Substitutions in a minibinder against a PilZ domain-containing protein

The target is a PilZ domain-containing protein.

Target sequence: MGPCQYGTLKTISRGGMRFNDSFVSRELKFSLGIEKPSGRLYVSFPVSNSMVDYEEYYEIDQASFDLFHRDLDAAEAFVTECRRRERDDLLIVQPGTNRGTAI

Starting binder: QSAFEYLKRYFEENGLGRHFYIKDLFLEKLISGEASEEEVEKLVKFLAEYFGISKEEARELLEEWVSLLRKFSPEERKEFFEFLRYLRDKPYNQ

Backbone model:
């Protein structure tokens, strides 16, 4: 095989990456960030199904976004509710037919 | 830059690992041609929905990725899978 003749693969994220983390908690396994281009603020955490590990994203308001950066107990309480599927109305990406479970 | 280095950079820059990680066993099925058309279609649909692109675009990209991956040596494939796992885990491992 010579040099890569496919070096111009289409960028899958037109206009840049859709989800952009501003904070990550290693211990609590969640992220805070901003969705582009909407500007929606989110909390996300990893989930898994048989094919893919991916992130679920839950929209939050500015007050919660600011709070969760400085108060990990408050963030953990909210993330726990999301992991229990108690905040599905806040999901930015709707779950498909093979929805992953929190890992 | 090599196809190996190019694809690693592509996956990292497009969130393919950190935000959307295709599991090792399923990726192996795709590379080997053992994934059924039904399994491929499910991944294509999920990829399209997740990234906000058409199913046709998602299928085209997936086919291009698999085509490149099939050209990797066994050592390059092992390193690539380790790199994807690193990308998935790095925000949560310090």
């Amino acid at each position: 095989m010579g040099p890569c003749q496919y070096g111009t693969l289409k960028t899958i994220s037109r206009g840049g990456m859709r989800f952009n983390d501003s904070f990550v908690s290693r211990e609590l396994k969640f992220s805070l960030g901003i969705e582009k281009p909407s500007g929606r603020l989110y909390v996300s955490f990893p989930v898994s199904n048989s094919m893919v590990d991916y992130e679920e994203y839950y929209e939050i308001d500015q007050a919660s976004f600011d709070l969760f950066h400085r108060d990990l107990d408050a963030a953990e309480a909210f993330v726990t509710e999301c992991r229990r599927r108690e905040r599905d109305d806040l999901l930015i990406v709707q779950p498909g037919t093979n929805r992953g479970t929190a890992i | 830059q090599s196809a190996f280095e190019y694809l690693k950079r592509y996956f990292e820059e497009n969130g393919l690992g950190r935000h959307f990680y295709i599991k090792d066993l399923f990726l192996e099925k795709l590379i080997s041609g053992e994934a059924s058309e039904e399994e491929v279609e499910k991944l294509v649909k999920f990829l399209a929905e997740y990234f906000g692109i058409s199913k046709e675009e998602a299928r085209e990209l997936l086919e291009e990725w698999v085509s490149l991956l099939r050209k990797f040596s066994p050592e390059e494939r092992k390193e690539f899978f380790e790199f994807l796992r690193y990308l998935r885990d790095k925000p949560y491992n310090q």

The structures and changes in binding described here are all predicted by computation, and none is measured.

Q: Does changing binder Leu61 to Gln strengthen the predicted hold on the target?

A: No, predicted binding stays roughly where it was. Leu61, in the binder's fourth helix, rests against target Lys10 and Ile12. Glutamine gives up Ile12 but stays against Lys10 and hydrogen bonds to its backbone. The new polar contact may offset the lost hydrophobic one. The starting design remains the running best.

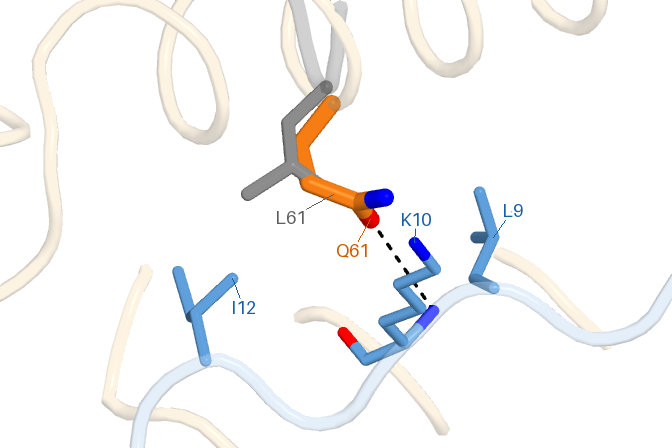
Binder Leu61 to Gln, with the old side chain in gray, the new one in orange, and target Leu9, Lys10 and Ile12 in blue. The close-ups each come from a single predicted structure, whose polar contacts are dashed; the description keeps to bonds found in a majority of the models.

Q: Would the binder's His19 to Gln mutant be a stronger or a weaker candidate?

A: Stronger, the prediction suggests. This loop position, just before the binder's strand, keeps its backbone hydrogen bond with target Glu55. Histidine also hydrogen bonds to target Tyr57, whereas glutamine lies against target Phe19. Binder Asn14, Arg18 and Leu43 gain contact with target Thr11, Glu55 and Met51, respectively, so the flexible amide may help the wider interface settle. This mutant becomes the running best.

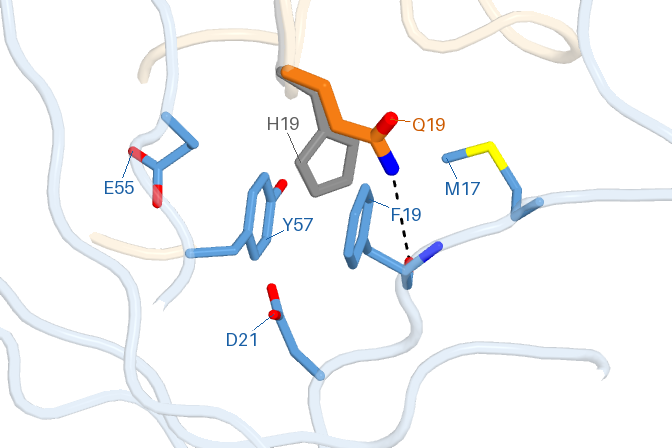
Binder His19 to Gln, with target Phe19, Glu55 and Tyr57.

Q: Does the binder's Leu61 to Phe mutant outperform the running best?

A: No, it is predicted to underperform. In the running best, Leu61 only grazes target Leu9, Lys10 and Ile12. Phenylalanine makes fuller contact with target Lys10, Thr11 and Ile12, but binder Leu16 loses target Ile12 and binder Leu43 loses target Met51. The ring may make room for itself at the expense of other contacts.

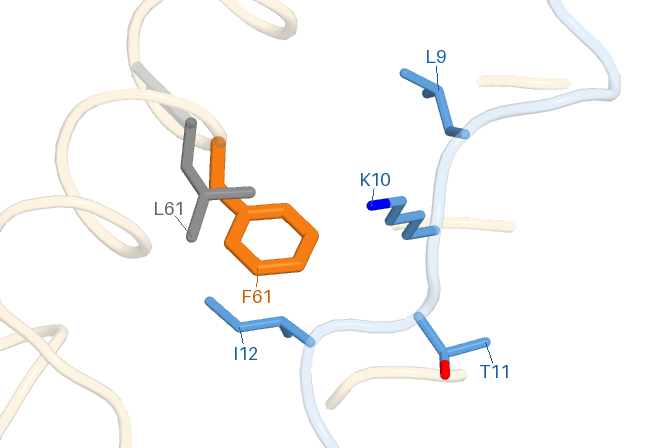
Binder Leu61 to Phe, beside target Leu9 through Ile12.

Q: What is your best estimate: does binder Lys42 to Phe strengthen, weaken or preserve binding?

A: It weakens binding, by this estimate. From the third helix, Lys42 leans on target Met51, and phenylalanine reaches target Val52 and Asn98 as well. Meanwhile, binder Asn14 and Arg18 lose their packing against target Ile12 and Glu55. A rigid ring here may shift how the whole binder sits.

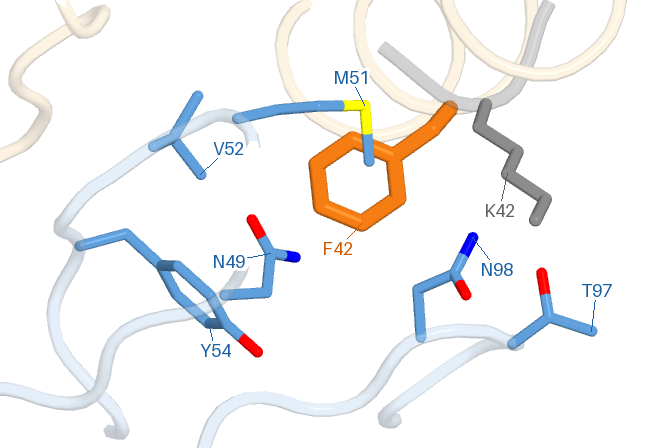
Binder Lys42 to Phe near target Met51, Val52 and Asn98, with the old binder overlaid on the new pose.

Q: Does changing binder Glu49 to Asp strengthen the hold on the target?

A: No, modelled binding gets weaker. Glu49, also in the third helix, touches target Gly96 and hydrogen bonds to the backbone of target Thr97. Aspartate has the same charge but is one carbon shorter, and makes no lasting contact. Binder Lys45 and Phe46 also let go of this target loop, which suggests that reach matters here.

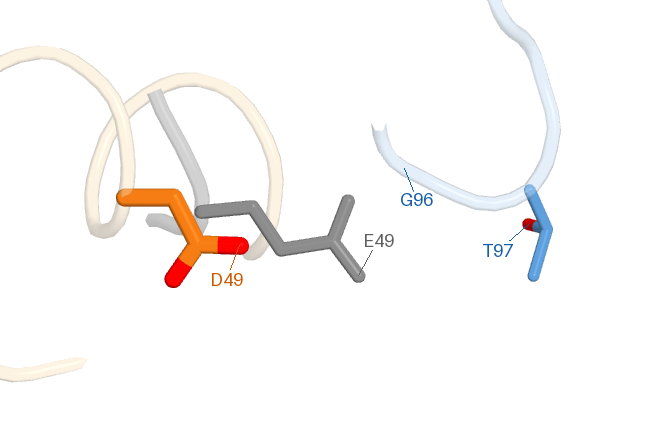
Binder Glu49 to Asp, with target Gly96 and Thr97.

Q: Would a binder with both Glu64 to Ser and Pro91 to Arg be a stronger or a weaker candidate?

A: Weaker, it seems from the prediction. In the fourth helix, the small serine keeps little of Glu64's contact with target Leu9. In the binder's tail loop, Arg91 trades proline's contact with target Val24 for salt bridges to target Asp21 and Glu55. Binder Arg18 loses its own bridge to Glu55, so the arginines may be competing. Neither substitution can be blamed alone.

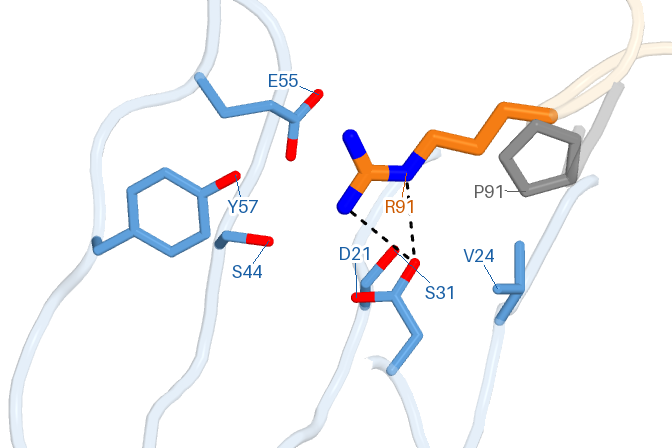
Binder Pro91 to Arg, with target Asp21, Val24 and Glu55.

Q: Does the binder's Gly15 to Ala mutant outperform the running best?

A: No, it underperforms in the computation. Gly15, in the loop after the first helix, has no stable target contact, and alanine merely brushes target Ser13. The contacts do not explain the result. Glycine allows backbone shapes that other residues find costly, and this loop may need one.

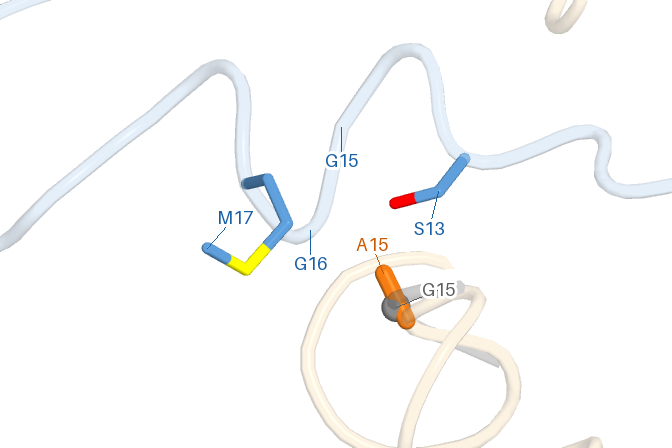
Binder Gly15 to Ala, near target Ser13 and Met17.

Q: Would you estimate that binder Glu49 to Tyr strengthens, weakens or preserves binding?

A: It is estimated to weaken binding. Tyrosine leaves glutamate's partners, target Gly96 and Thr97, to lie along target Val93, Gln94 and Pro95, hydrogen bonding to the Gln94 backbone. Binder Lys45, Phe46 and Tyr50 lose contacts in that region. Taken with the aspartate mutant, this suggests that glutamate's particular fit helps keep the target loop against the helix.

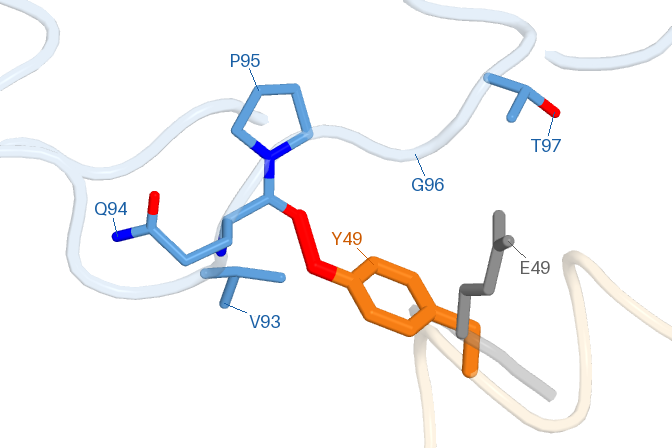
Binder Glu49 to Tyr, along target Val93 through Thr97.

Q: Does changing binder Gly15 to Asp strengthen the hold on the target?

A: No, predicted binding gets much weaker. Aspartate meets target Met17 where glycine had no regular partner, but neighbouring binder Asn14 loses target Thr11, and more distant contacts go too. As with alanine, a side chain may strain the loop, and placing a charge beside a hydrophobic methionine could add to the cost.

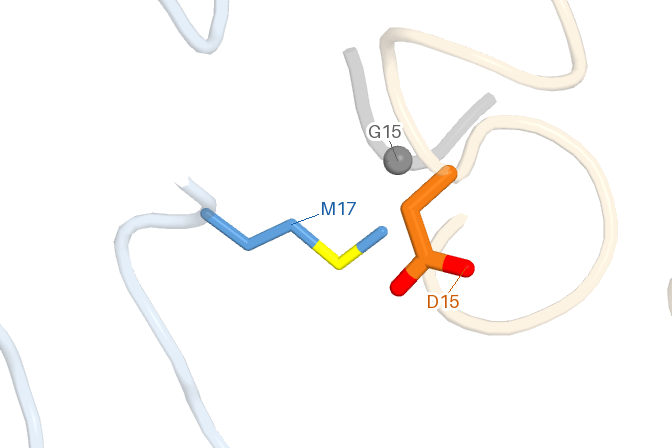
Binder Gly15 to Asp, with target Met17.

Q: Would a binder with both Tyr21 to Ser and Pro91 to Arg be a stronger or a weaker candidate?

A: Weaker, according to the prediction. In the binder's strand, serine keeps the backbone hydrogen bond with target Asp53 but loses the ring's packing against it. Arg91 again leaves target Val24 for target Asp21 and Glu55, and binder Arg18 again loses Glu55. The repetition casts suspicion on Arg91, although neither mutant tests it alone.

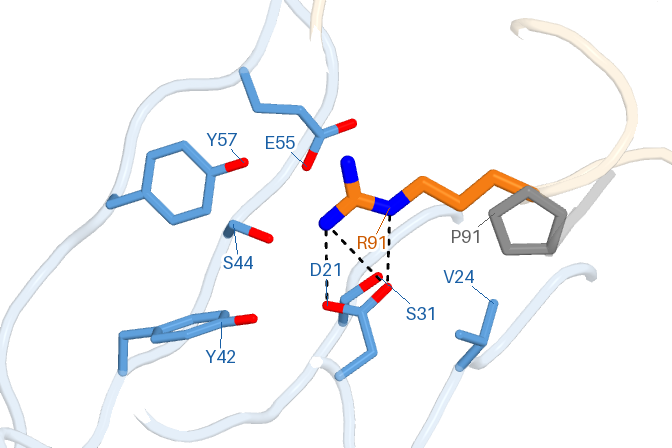
Binder Pro91 to Arg, among target Asp21, Val24, Tyr42 and Glu55.

Q: Does a binder with Ala3 to Asn and Lys23 to Arg outperform the running best?

A: No, it is expected to underperform. In the first helix, Ala3 touches target Tyr6, while asparagine turns to target Gln5 and bonds to its backbone. In the loop after the strand, Arg23 retains most of lysine's contacts, including the salt bridge to target Asp53, but loses the hydrogen bond to the backbone of target Asn49. Its broader tip may fit less well, though either substitution could be responsible.

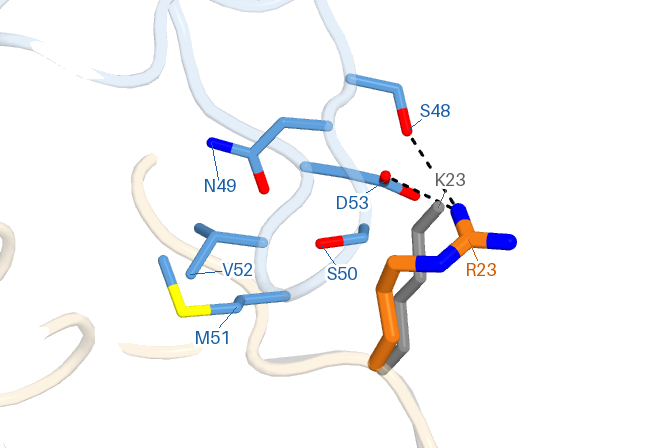
Binder Lys23 to Arg, beside target Ser48 through Asp53.

Q: By your best estimate, does binder Lys71 to Glu strengthen, weaken or preserve binding?

A: It preserves binding, by this estimate. At this fourth-helix position, neither the running best's lysine nor the glutamate holds a contact with the target, which probably explains why reversing the charge matters so little. The substitution is not carried forward.

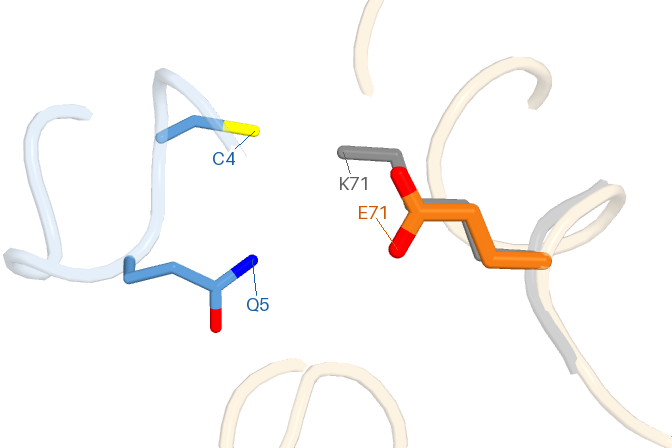
Binder Lys71 to Glu, with target Cys4 and Gln5.

Q: Does changing binder Pro91 to Trp strengthen the hold on the target?

A: No, computed binding gets weaker. Tryptophan keeps proline's contact with target Val24, spreads over target Lys29, Phe30, Ser31 and Pro46, and hydrogen bonds to target Glu55. Binder Lys90 gains salt bridges to target Asp21 and Glu55, while binder Arg18 loses its bridge to Glu55. The added surface apparently cannot make up for disturbing that arrangement.

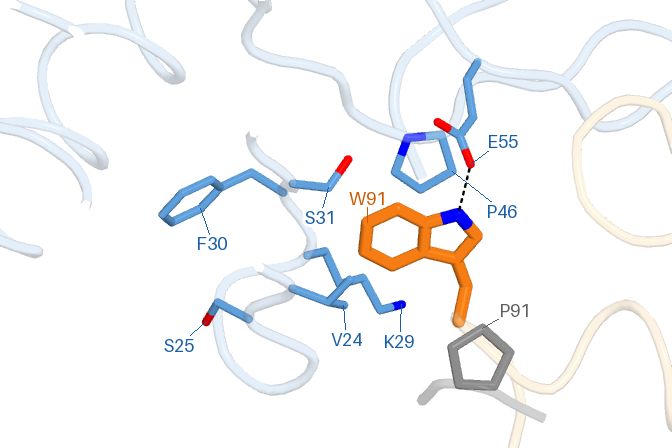
Binder Pro91 to Trp near target Val24, Phe30 and Glu55, with the old binder overlaid on the new pose.

Q: Would the binder's Lys45 to Asn mutant be a stronger or a weaker candidate?

A: Neither; it seems equivalent in the prediction. Lys45 reaches from the third helix to target Thr97, and the shorter asparagine drops that contact. This contact thus appears dispensable by itself, and its loss is unlikely to be what hurts the Glu49 mutants. The running best keeps lysine.

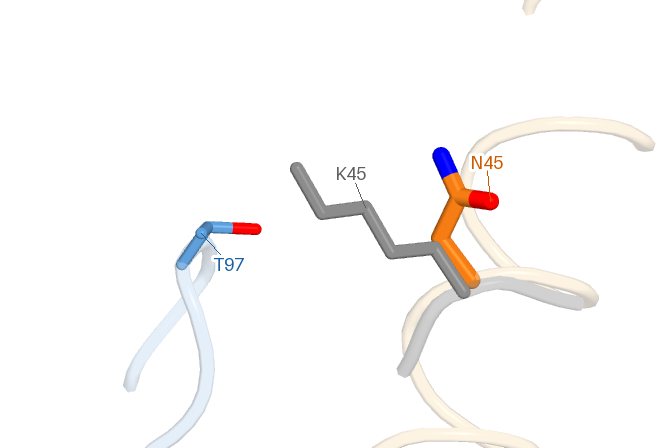
Binder Lys45 to Asn, with target Thr97.

Q: Does a binder with Leu16 to Val and Phe20 to Trp outperform the running best?

A: No, it is predicted to underperform by a wide margin. Loop residue Leu16 sits against target Ile12, which the shorter valine scarcely reaches. In the strand, Phe20 contacts target Val52, whereas the larger tryptophan moves to target Tyr54. Binder Asn14 loses its hydrogen bond to target Ser13, and binder Arg18 its salt bridge to target Glu55. Together the substitutions may unseat this whole segment, but their separate effects are unknown.

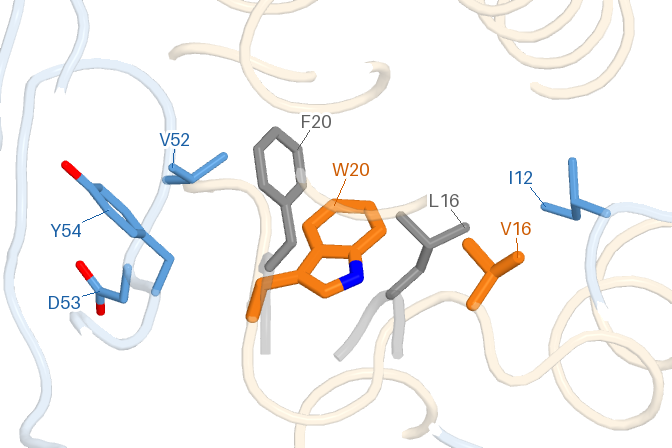
Binder Leu16 to Val and Phe20 to Trp, with target Ile12, Val52 and Tyr54.

Q: Would you expect binder Tyr6 to Val to strengthen, weaken or preserve binding?

A: It is expected to preserve binding. The first-helix tyrosine lies along target Tyr6, Gly7 and Leu9 and hydrogen bonds to the backbone there. Valine only skims target Cys4 and Leu9, but binder Leu61 and Leu68 gain contact with target Ile12 and Leu9, perhaps compensating. The running best is unchanged.

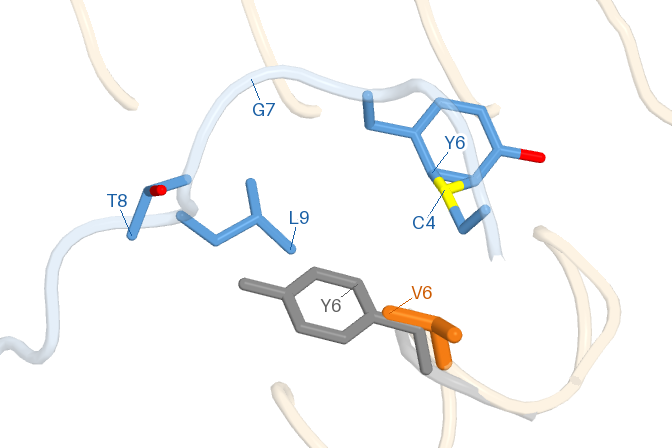
Binder Tyr6 to Val, near target Cys4, Tyr6, Gly7 and Leu9.

Q: Do binder Leu7 to Tyr and Phe26 to Leu together strengthen the hold on the target?

A: Yes, they strengthen predicted binding. In the first helix, Leu7 hardly reaches target Leu9, while the longer tyrosine settles against it, and binder Tyr6 gives up that contact. In the second helix, Leu26 keeps phenylalanine's contact with target Met51, and its smaller size may be what lets binder Phe46 join in. Binder Glu60 also gains a salt bridge to target Lys10, and binder Leu61 regains target Ile12. The credit goes to the pair, and this mutant becomes the running best.

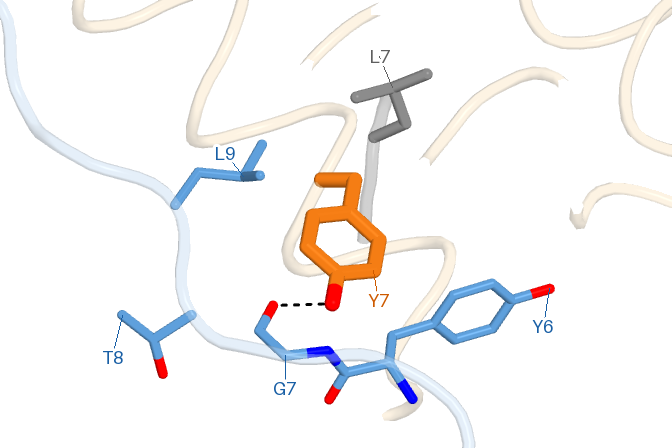
Binder Leu7 to Tyr, beside target Tyr6 through Leu9.

Q: Would a binder with both Tyr7 to Leu and Tyr21 to Arg be a stronger or a weaker candidate?

A: Weaker, as modelled. Returning to Leu7 gives up most of the contact with target Leu9. Arg21 keeps the backbone hydrogen bond with target Asp53 but loses tyrosine's packing, and forms no salt bridge despite its opposite charge. Binder Arg18 also loses target Ser31 and Glu55. Either tyrosine, or both, may matter.

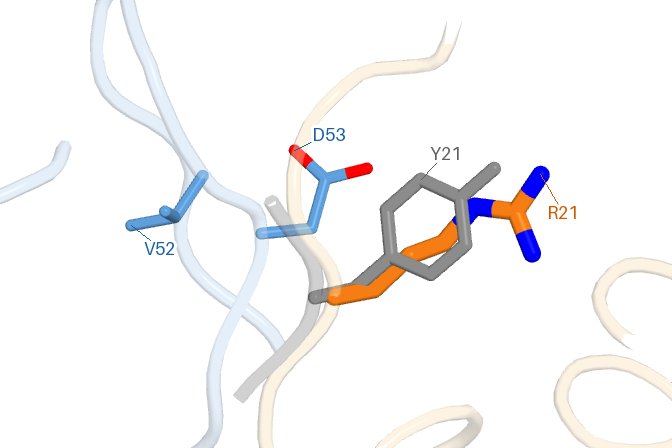
Binder Tyr21 to Arg, with target Val52 and Asp53.

The best design overall carries His19 to Gln, Leu7 to Tyr and Phe26 to Leu. It is predicted to bind far better than the starting design, and its interface is modelled with confidence.

Final binder: QSAFEYYKRYFEENGLGRQFYIKDLLLEKLISGEASEEEVEKLVKFLAEYFGISKEEARELLEEWVSLLRKFSPEERKEFFEFLRYLRDKPYNQ

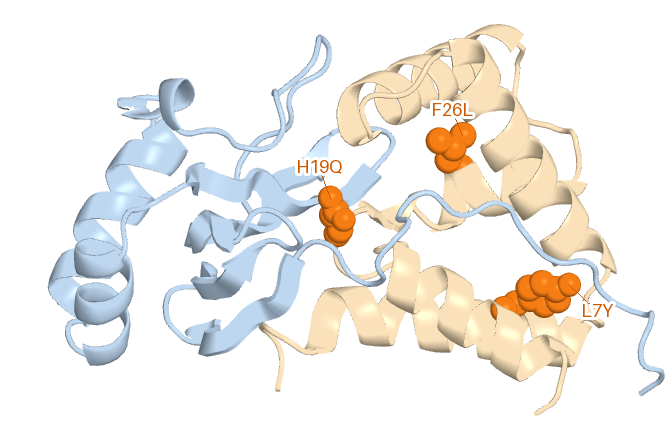
The final complex, with the target in pale blue, the binder in pale orange, and side chains that differ from the start as orange spheres.

The predictions favor a binder that pairs its backbone with target Met51, Asp53 and Glu55, here through binder Lys23, Tyr21 and Gln19. Along this binder segment they prefer glutamine over histidine at 19 and glycine at 15. Paired substitutions suggest, less firmly, keeping Leu16, Phe20, Tyr21 and Lys23. Binder Arg18 supplies a positive charge for target Asp21 and Glu55, and every mutant that loses its bridge to Glu55 fares worse.

On either side, they favor hydrophobic side chains of fitting size: binder Tyr7 and Tyr10 against target Leu9, binder Phe51, Leu61 and Trp65 around target Ile12, and binder Leu26, Leu43 and Phe46 around target Met51. At the edges, binder Glu49 has the reach for target Gly96 and Thr97, while binder Pro91 and Tyr92 cover target Val24.

The predictions argue against giving binder position 15 a side chain, shortening Glu49, or placing large rings at binder positions 42, 49, 61 and 91, where local gains come with losses elsewhere. Binder positions 6, 45 and 71 tolerate the substitutions tried. In general, they favor added contact that leaves the central loop and strand in place.